# Computed effects of residue swaps in a minibinder against a barstar domain-containing protein

The target was a barstar (barnase inhibitor) domain-containing protein from Patulibacter.

Target sequence: METLVIDLDGVRDRGALMRAFARDLPAPEYFGANWDALADVLRDLSWRPADGYRIEIRGAGPLTVADPRTWEILREILDEARAFWSAHDVAFDVAIG

Starting 74-residue minibinder, the first best design so far: GLSRAERLEATKVKFMFKINAVTDEVEANGGGFHLFDELIAEMRREIEDPALREELIAAAERFSSRLEKRLAQQ

The structures described here were modelled, and whether each swap strengthened, weakened or left binding unchanged was likewise judged by computation, not by experiment.

1. The first trial was a single swap, R to E at position 70 in the binder's helix 3. R70 had lain against W35 of the target and formed a salt bridge with the target's D36. In the R70E variant, recognition of the target was predicted to be far poorer than in the best design so far, which was kept. No reliable placement of E70 was obtained. The likely reason is charge: a negative side chain cannot pair with D36 and would tend to repel it.

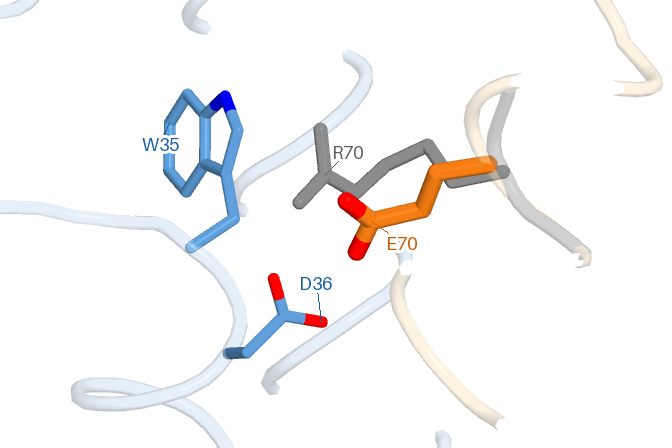
Close-up of the R70E swap laid onto the earlier design's pose, with the old side chain in gray, the new one in orange and target residues W35 and D36 in blue. In every panel, a dashed line is a polar contact in that particular model; the description keeps to bonds found in a majority of the models.

2. Three swaps were combined: M to K at position 16, D to R at position 24 and R to E at position 70. In helix 1, M16 had rested on the target's Y30 and D24 had hydrogen-bonded to the target's N34; in helix 3, R70 had paired with D36 and covered W35. In simulations of the complex, this variant was predicted to bind far less favorably than the best design so far, which stayed in place. The model gave no trustworthy contacts for the new residues. R70E alone had already been predicted to be very harmful, so the shares of M16K and D24R could not be read from this result.

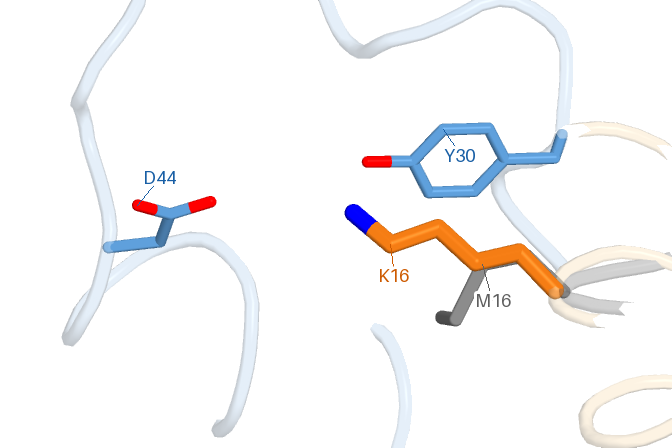
Close-up of the M16K swap laid onto the earlier design's pose, with target residues Y30 and D44.

3. This trial joined E to K at position 27, R to Y at position 62 and F to L at position 63. The binder's E27 had formed a salt bridge with the target's R14, R62 had formed one with D40, and F63 had sat against D36, A37 and D40. Together the swaps were expected to make the binder hold the target much worse, and the best design so far was retained. The new side chains could not be placed with confidence. Two salt bridges were put at risk at once, and K27 would bring a positive charge toward R14, but the trial did not separate the three effects.

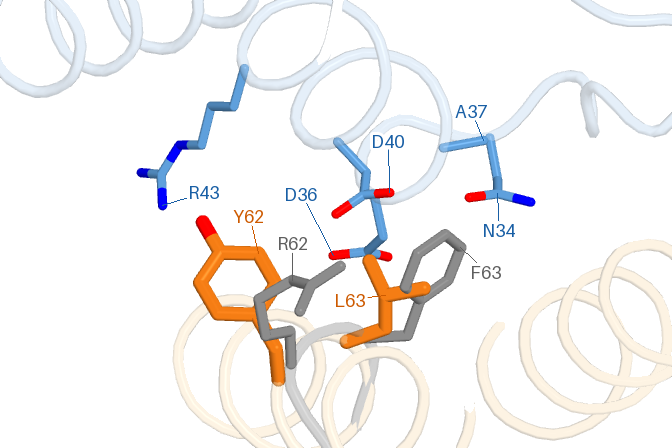
Close-up of the R62Y and F63L swaps laid onto the earlier design's pose, with target residues N34, D36, A37, D40 and R43.

4. The swaps here were N to T at position 20, E to Y at position 27 and R to Y at position 70. N20 had hydrogen-bonded to the backbone of the target's Y30 and to N34 while lying against G32. E27 had paired with R14, and R70 with D36. In the N20T, E27Y and R70Y variant, recognition of the target was predicted to be far poorer than in the best design so far, which was not replaced. No dependable pose emerged. Both tyrosines lack the charge of the residues they replaced, which probably contributed, though the cost of each swap remained unknown.

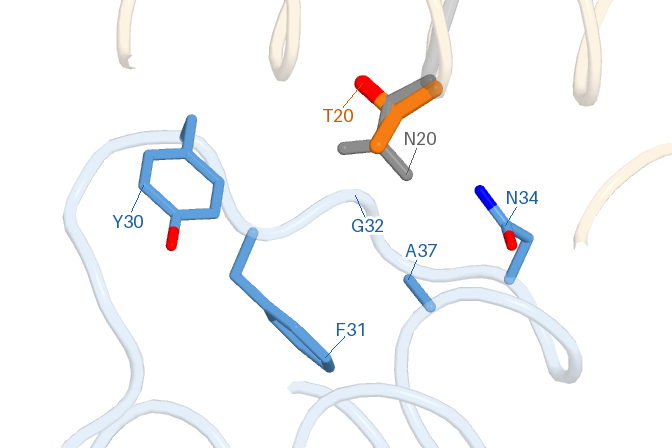
Close-up of the N20T swap laid onto the earlier design's pose, with target residues Y30, F31, G32, N34 and A37.

5. A single swap, N to Q at position 20, kept the same amide group on a longer side chain. N20 had made hydrogen bonds to the backbone of Y30 and to N34 on the target, and had packed against G32. In simulations of the complex, the N20Q variant was predicted to bind far less favorably than the best design so far, which was carried on unchanged. Contacts for Q20 were not resolved. Since the polarity was the same, the added length is the probable problem.

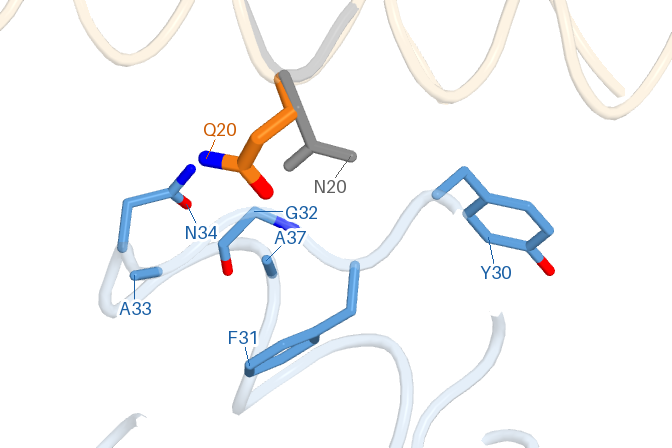
Close-up of the N20Q swap laid onto the earlier design's pose, with target residues Y30, F31, G32, A33, N34 and A37.

6. Position 20 was changed from N to R, again as a lone swap. The residue being replaced was the same asparagine, bonded to the backbone of Y30 and to N34 and packed on G32. N20R was expected to make the binder grip the target much worse, so the best design so far stood. The arginine had no well-defined position in the model. It is both larger than asparagine and charged, and either feature could plausibly have upset this close contact.

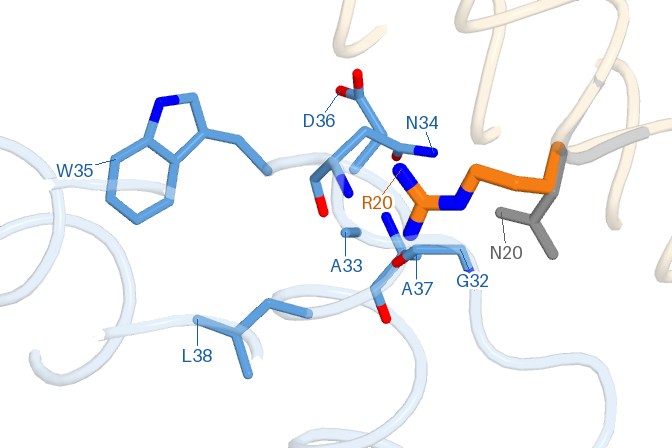
Close-up of the N20R swap laid onto the earlier design's pose, with target residues G32, A33, N34, W35, D36, A37 and L38.

7. Three swaps were made together: M to L at position 16, R to M at position 62 and L to K at position 67. M16 had rested on Y30 of the target, R62 had formed a salt bridge with D40, and L67 had offered a hydrogen bond from its own backbone to D36. In this variant, recognition of the target was predicted to be far poorer than in the best design so far, which was kept. Its binding arrangement could not be modelled reliably. Losing the charge at position 62 may have hurt, but the contacts did not show which swap mattered most.

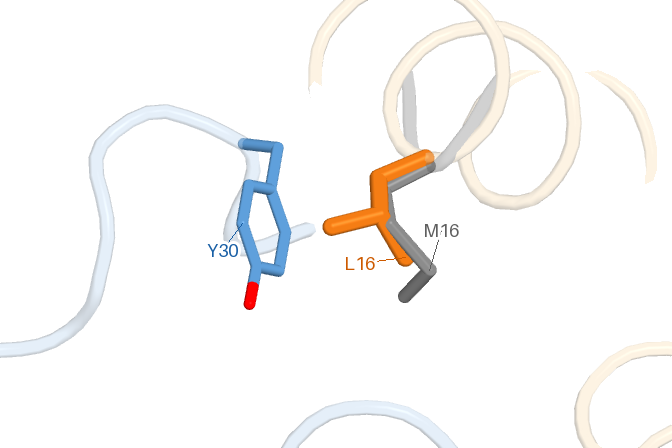
Close-up of the M16L swap laid onto the earlier design's pose, with target residue Y30.

8. D to T at position 24 was paired with L to I at position 67. D24 had hydrogen-bonded to the target's N34, and the backbone of L67 had hydrogen-bonded to D36. In simulations of the complex, the D24T and L67I variant was predicted to bind far less favorably than the best design so far, which remained the reference. Neither new residue had a contact that could be trusted. Threonine is still polar and isoleucine still greasy, so simple chemistry did not explain the size of the loss.

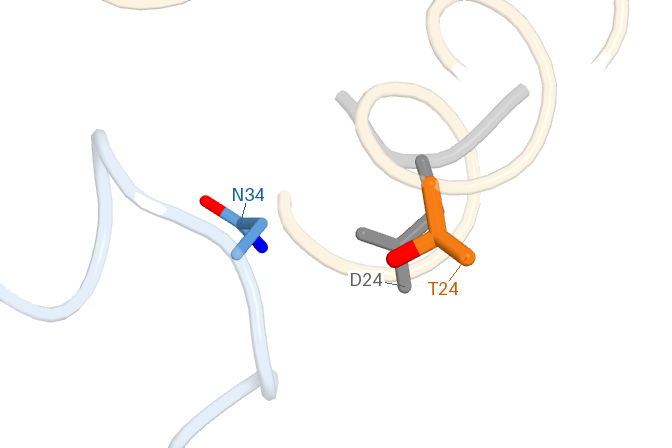
Close-up of the D24T swap, with target residue N34.

9. F to Y at position 17 was combined with N to R at position 20. F17 had packed against E29 and Y30 of the target, beside N20 with its bonds to the Y30 backbone and to N34. The pair was expected to make the binder recognize the target much worse, and the best design so far was left as it was. No secure pose was found. N20R had been predicted to be just as harmful in kind when made alone, so this result said little about F17Y.

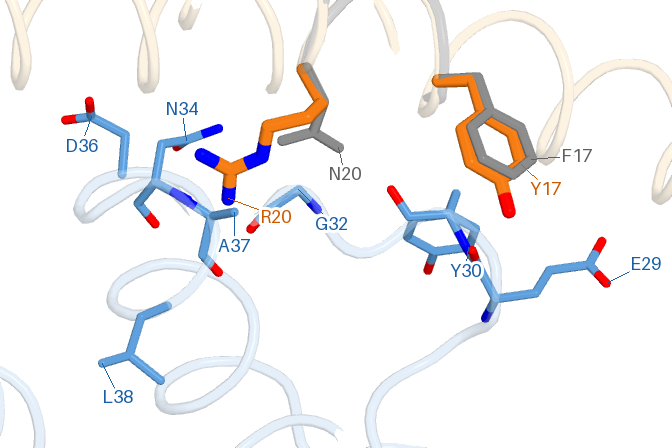
Close-up of the F17Y and N20R swaps laid onto the earlier design's pose, with target residues E29, Y30, G32, N34, D36, A37 and L38.

10. This trial joined F to L at position 17 with Q to R at position 73. F17 had packed on E29 and Y30, while Q73, in helix 3, had made no steady contact with the target. In the F17L and Q73R variant, recognition of the target was predicted to be improved over the best design so far, and both swaps were carried forward. L17 kept its contact with Y30 but lost the one with E29, and R73 formed a salt bridge with the target's E76. K12 now also lay against Y30, though R70 came near the like-charged R14. The new salt bridge is a reasonable explanation, but the two swaps were not tested apart.

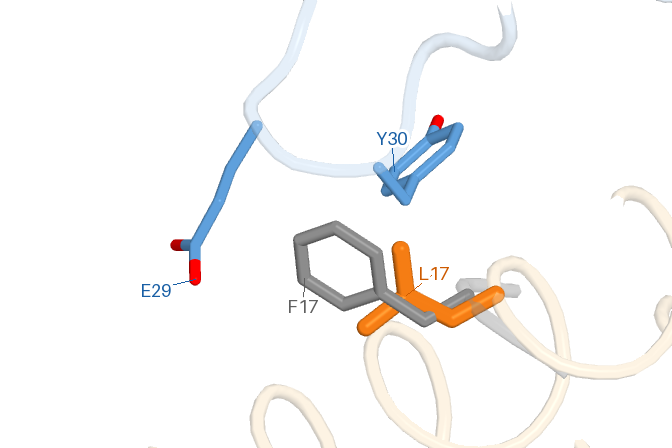
Close-up of the F17L swap, with target residues E29 and Y30.

11. R to Y at position 66 was a lone swap in helix 3. R66 had packed against D36 and A39 of the target and formed a salt bridge with E80. In simulations of the complex, the R66Y variant was predicted to bind far less favorably than the best design so far, which was retained. Y66 could not be positioned with any certainty. Tyrosine carries no positive charge to answer E80, which probably explains much of the loss.

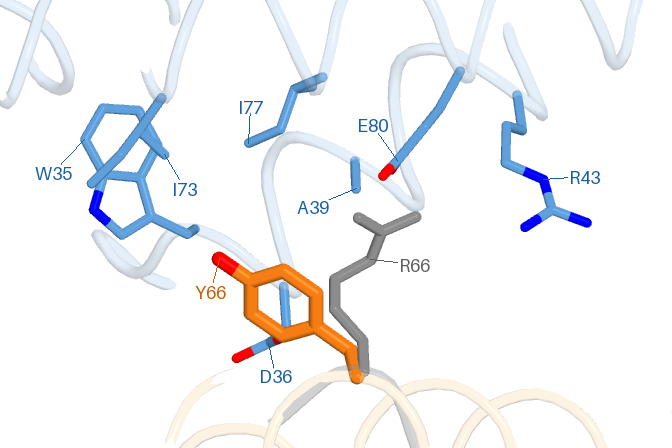
Close-up of the R66Y swap laid onto the earlier design's pose, with target residues W35, D36, A39, R43, I73, I77 and E80.

12. E to R at position 27 was made alone. E27 had formed a salt bridge with the target's R14. E27R was expected to make the binder hold the target much worse, and the swap was dropped. Its contacts were left undetermined. The likely cause is repulsion, since the swap set a positive charge facing another positive charge.

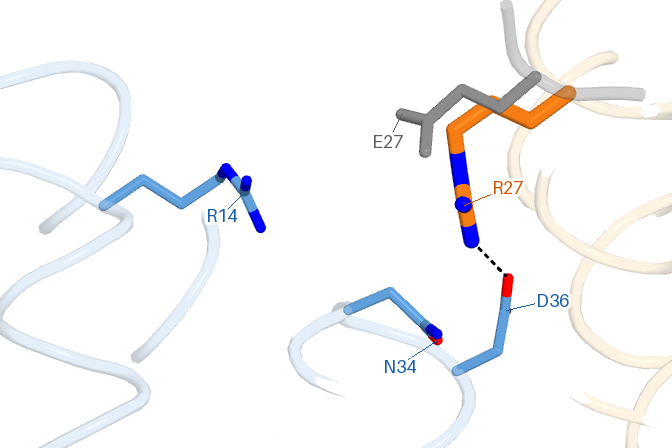
Close-up of the E27R swap, with target residues R14, N34 and D36.

13. T to Y at position 23 was a single swap in helix 1, where T23 had packed on the target's D36. In the T23Y variant, recognition of the target was predicted to be far poorer than in the best design so far, which was kept. Y23 did gain local contacts, touching N34 and D36 and hydrogen-bonding to D36. Elsewhere, R66 lost its packing on A39 and L67 its backbone hydrogen bond to D36, while R62 was no longer close to the like-charged R43. The bulkier side chain may have cost more in helix 3 than it gained locally.

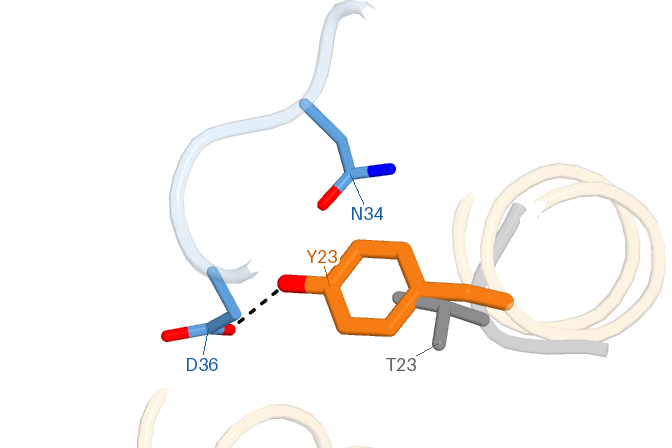
Close-up of the T23Y swap, with target residues N34 and D36.

14. V to I at position 26 changed a helix 1 residue that had no steady contact with the target. In simulations of the complex, the V26I variant was predicted to bind more favorably than the best design so far, and it took that place. I26 did not touch the target either, so the contacts offered no explanation for the gain.

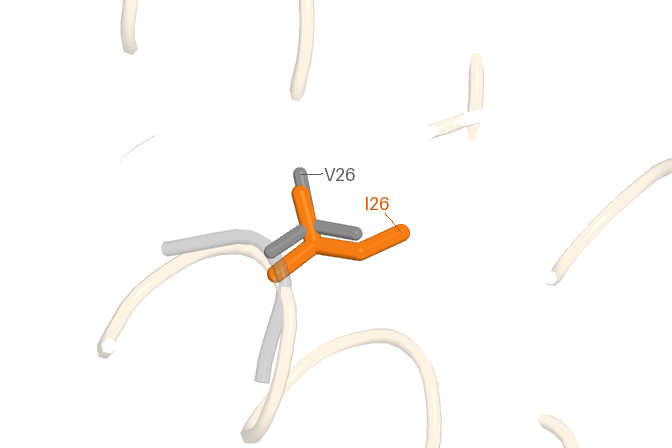
Close-up of the V26I swap, with no target residue near enough to be drawn.

15. R to K at position 66 was combined with R to P at position 70. R66 had formed salt bridges with D36 and E80 and packed on D36, A39 and I77. R70 had paired with D36 and covered W35, though it also sat near the like-charged R14. The two swaps were expected to make the binder engage the target much worse, and neither was carried forward. The model settled on no clear pose. Lysine keeps the positive charge and proline does not, so the loss at position 70 is the plainer suspect, but the pair was not split.

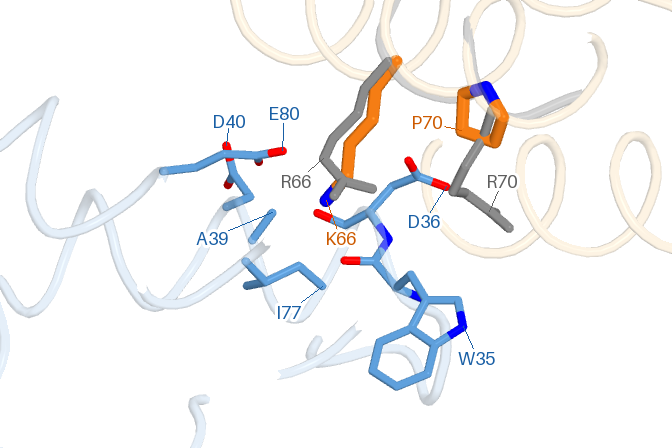
Close-up of the R66K and R70P swaps laid onto the earlier design's pose, with target residues W35, D36, A39, D40, I77 and E80.

16. M to Y at position 16 was joined with F to H at position 63. M16 had rested on Y30, and F63 had packed against D36, A37 and D40. In the M16Y and F63H variant, recognition of the target was predicted to be far poorer than in the best design so far, which was kept. Y16 still lay on Y30. H63 gained a hydrogen bond to D40 and stayed against D36 but left A37; R62 now packed on R43, and R66 lost its salt bridge with D36. The more polar histidine probably suited this packed spot less well, though M16Y could have contributed.

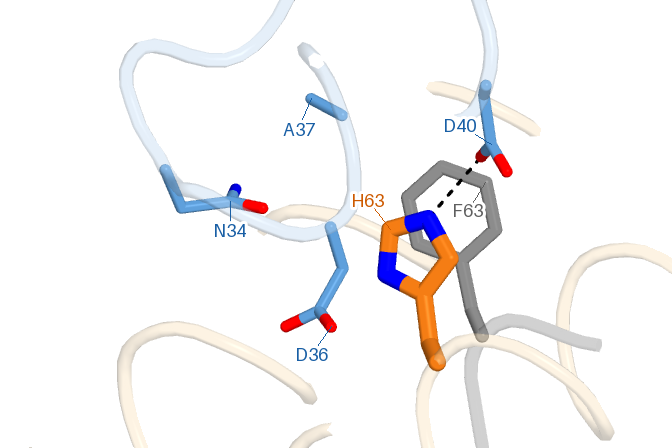
Close-up of the F63H swap, with target residues N34, D36, A37 and D40.

17. Three swaps were combined: A to E at position 5, L to R at position 17 and R to W at position 62. A5 had no steady contact with the target, and L17 had packed on Y30. R62 had formed a salt bridge with D40 while sitting near the like-charged R43. In simulations of the complex, this variant was predicted to bind more favorably than the best design so far, and all three swaps were adopted. R17 stayed on Y30 and added a salt bridge with E29, W62 packed on A39, D40 and R43, and V13 now reached Y30 as well. E5 touched nothing on the target. The new salt bridge and the broad aromatic ring are likely contributors, but their shares are unknown.

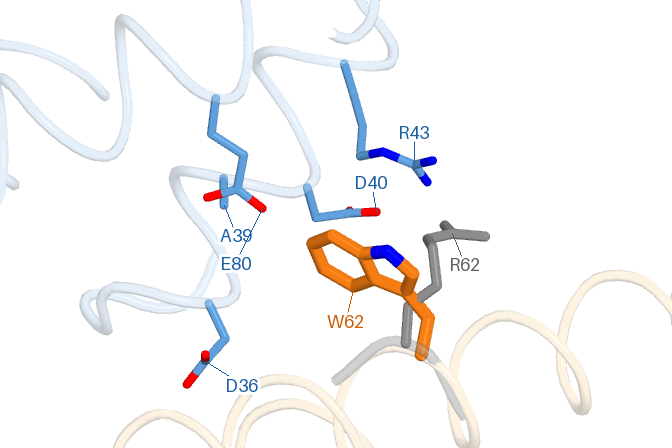
Close-up of the R62W swap, with target residues D36, A39, D40, R43 and E80.

18. E to M at position 27 was made alone, replacing the residue that had formed a salt bridge with R14. E27M was expected to make the binder recognize the target much worse, and the best design so far was left unchanged. M27 had no contact that could be relied on. Methionine is uncharged, so it could not replace the pairing with R14.

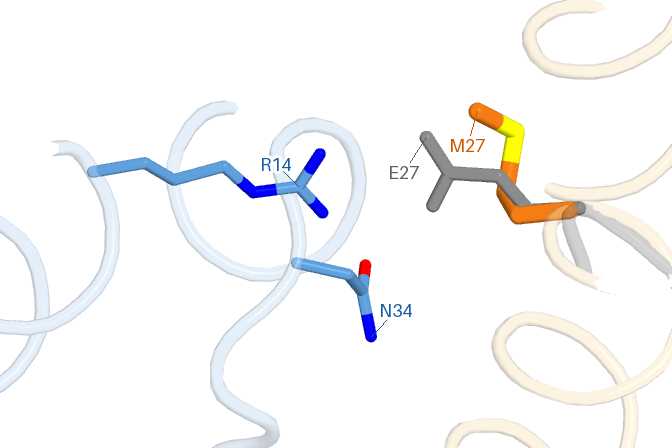
Close-up of the E27M swap laid onto the earlier design's pose, with target residues R14 and N34.

The overall best was therefore the design from trial 17, which differed from the start by A5E, F17R, V26I, R62W and Q73R. It was predicted to bind far better than the starting design, and its interface was modelled with confidence.

Final binder sequence: GLSREERLEATKVKFMRKINAVTDEIEANGGGFHLFDELIAEMRREIEDPALREELIAAAEWFSSRLEKRLARQ

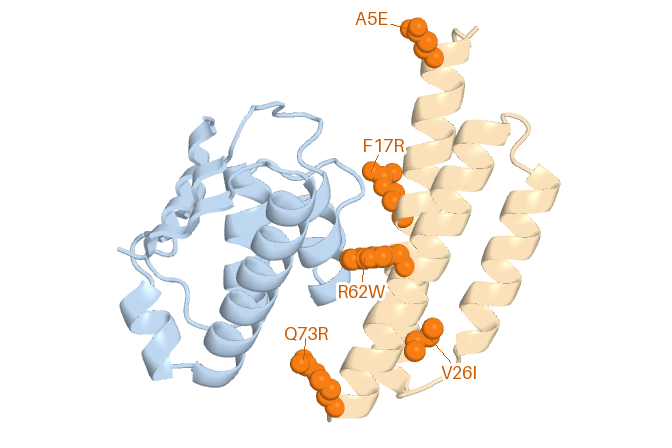
The whole final complex, with the target in pale blue, the binder in pale orange and the side chains that differ from the start as orange spheres.

**What this target wants from a binder**

The predictions favored two binder helices whose charges answer those of the target. In helix 1, position 27 called for a negative side chain facing R14: K, Y, R and M all went with large predicted losses, with R and M tested alone. Position 20 called for asparagine, whose compact amide served the Y30 backbone and N34; the longer Q and R each failed alone. Position 23 favored a small residue over tyrosine. Position 17 tolerated a greasy leucine and then an arginine that could reach E29, although both came in with other swaps.

In helix 3, positive charge was favored at position 70, facing D36, and at position 66, facing D36 and E80. R70E and R66Y, each made alone, were predicted to be very harmful. Arginine at position 73, facing E76, and tryptophan at position 62 both belonged to improved combinations, but Y and M at position 62 appeared only in poor ones. Phenylalanine remained the favored choice at position 63, with the doubt that L and H were tried only alongside other swaps. The same doubt covers M16, D24 and L67, which were best left alone on present evidence.

The main things to avoid are like charges facing R14 or D36, and longer side chains at position 20. The V26I gain is a reminder that a swap away from the interface can also matter in the predictions, without the contacts showing why.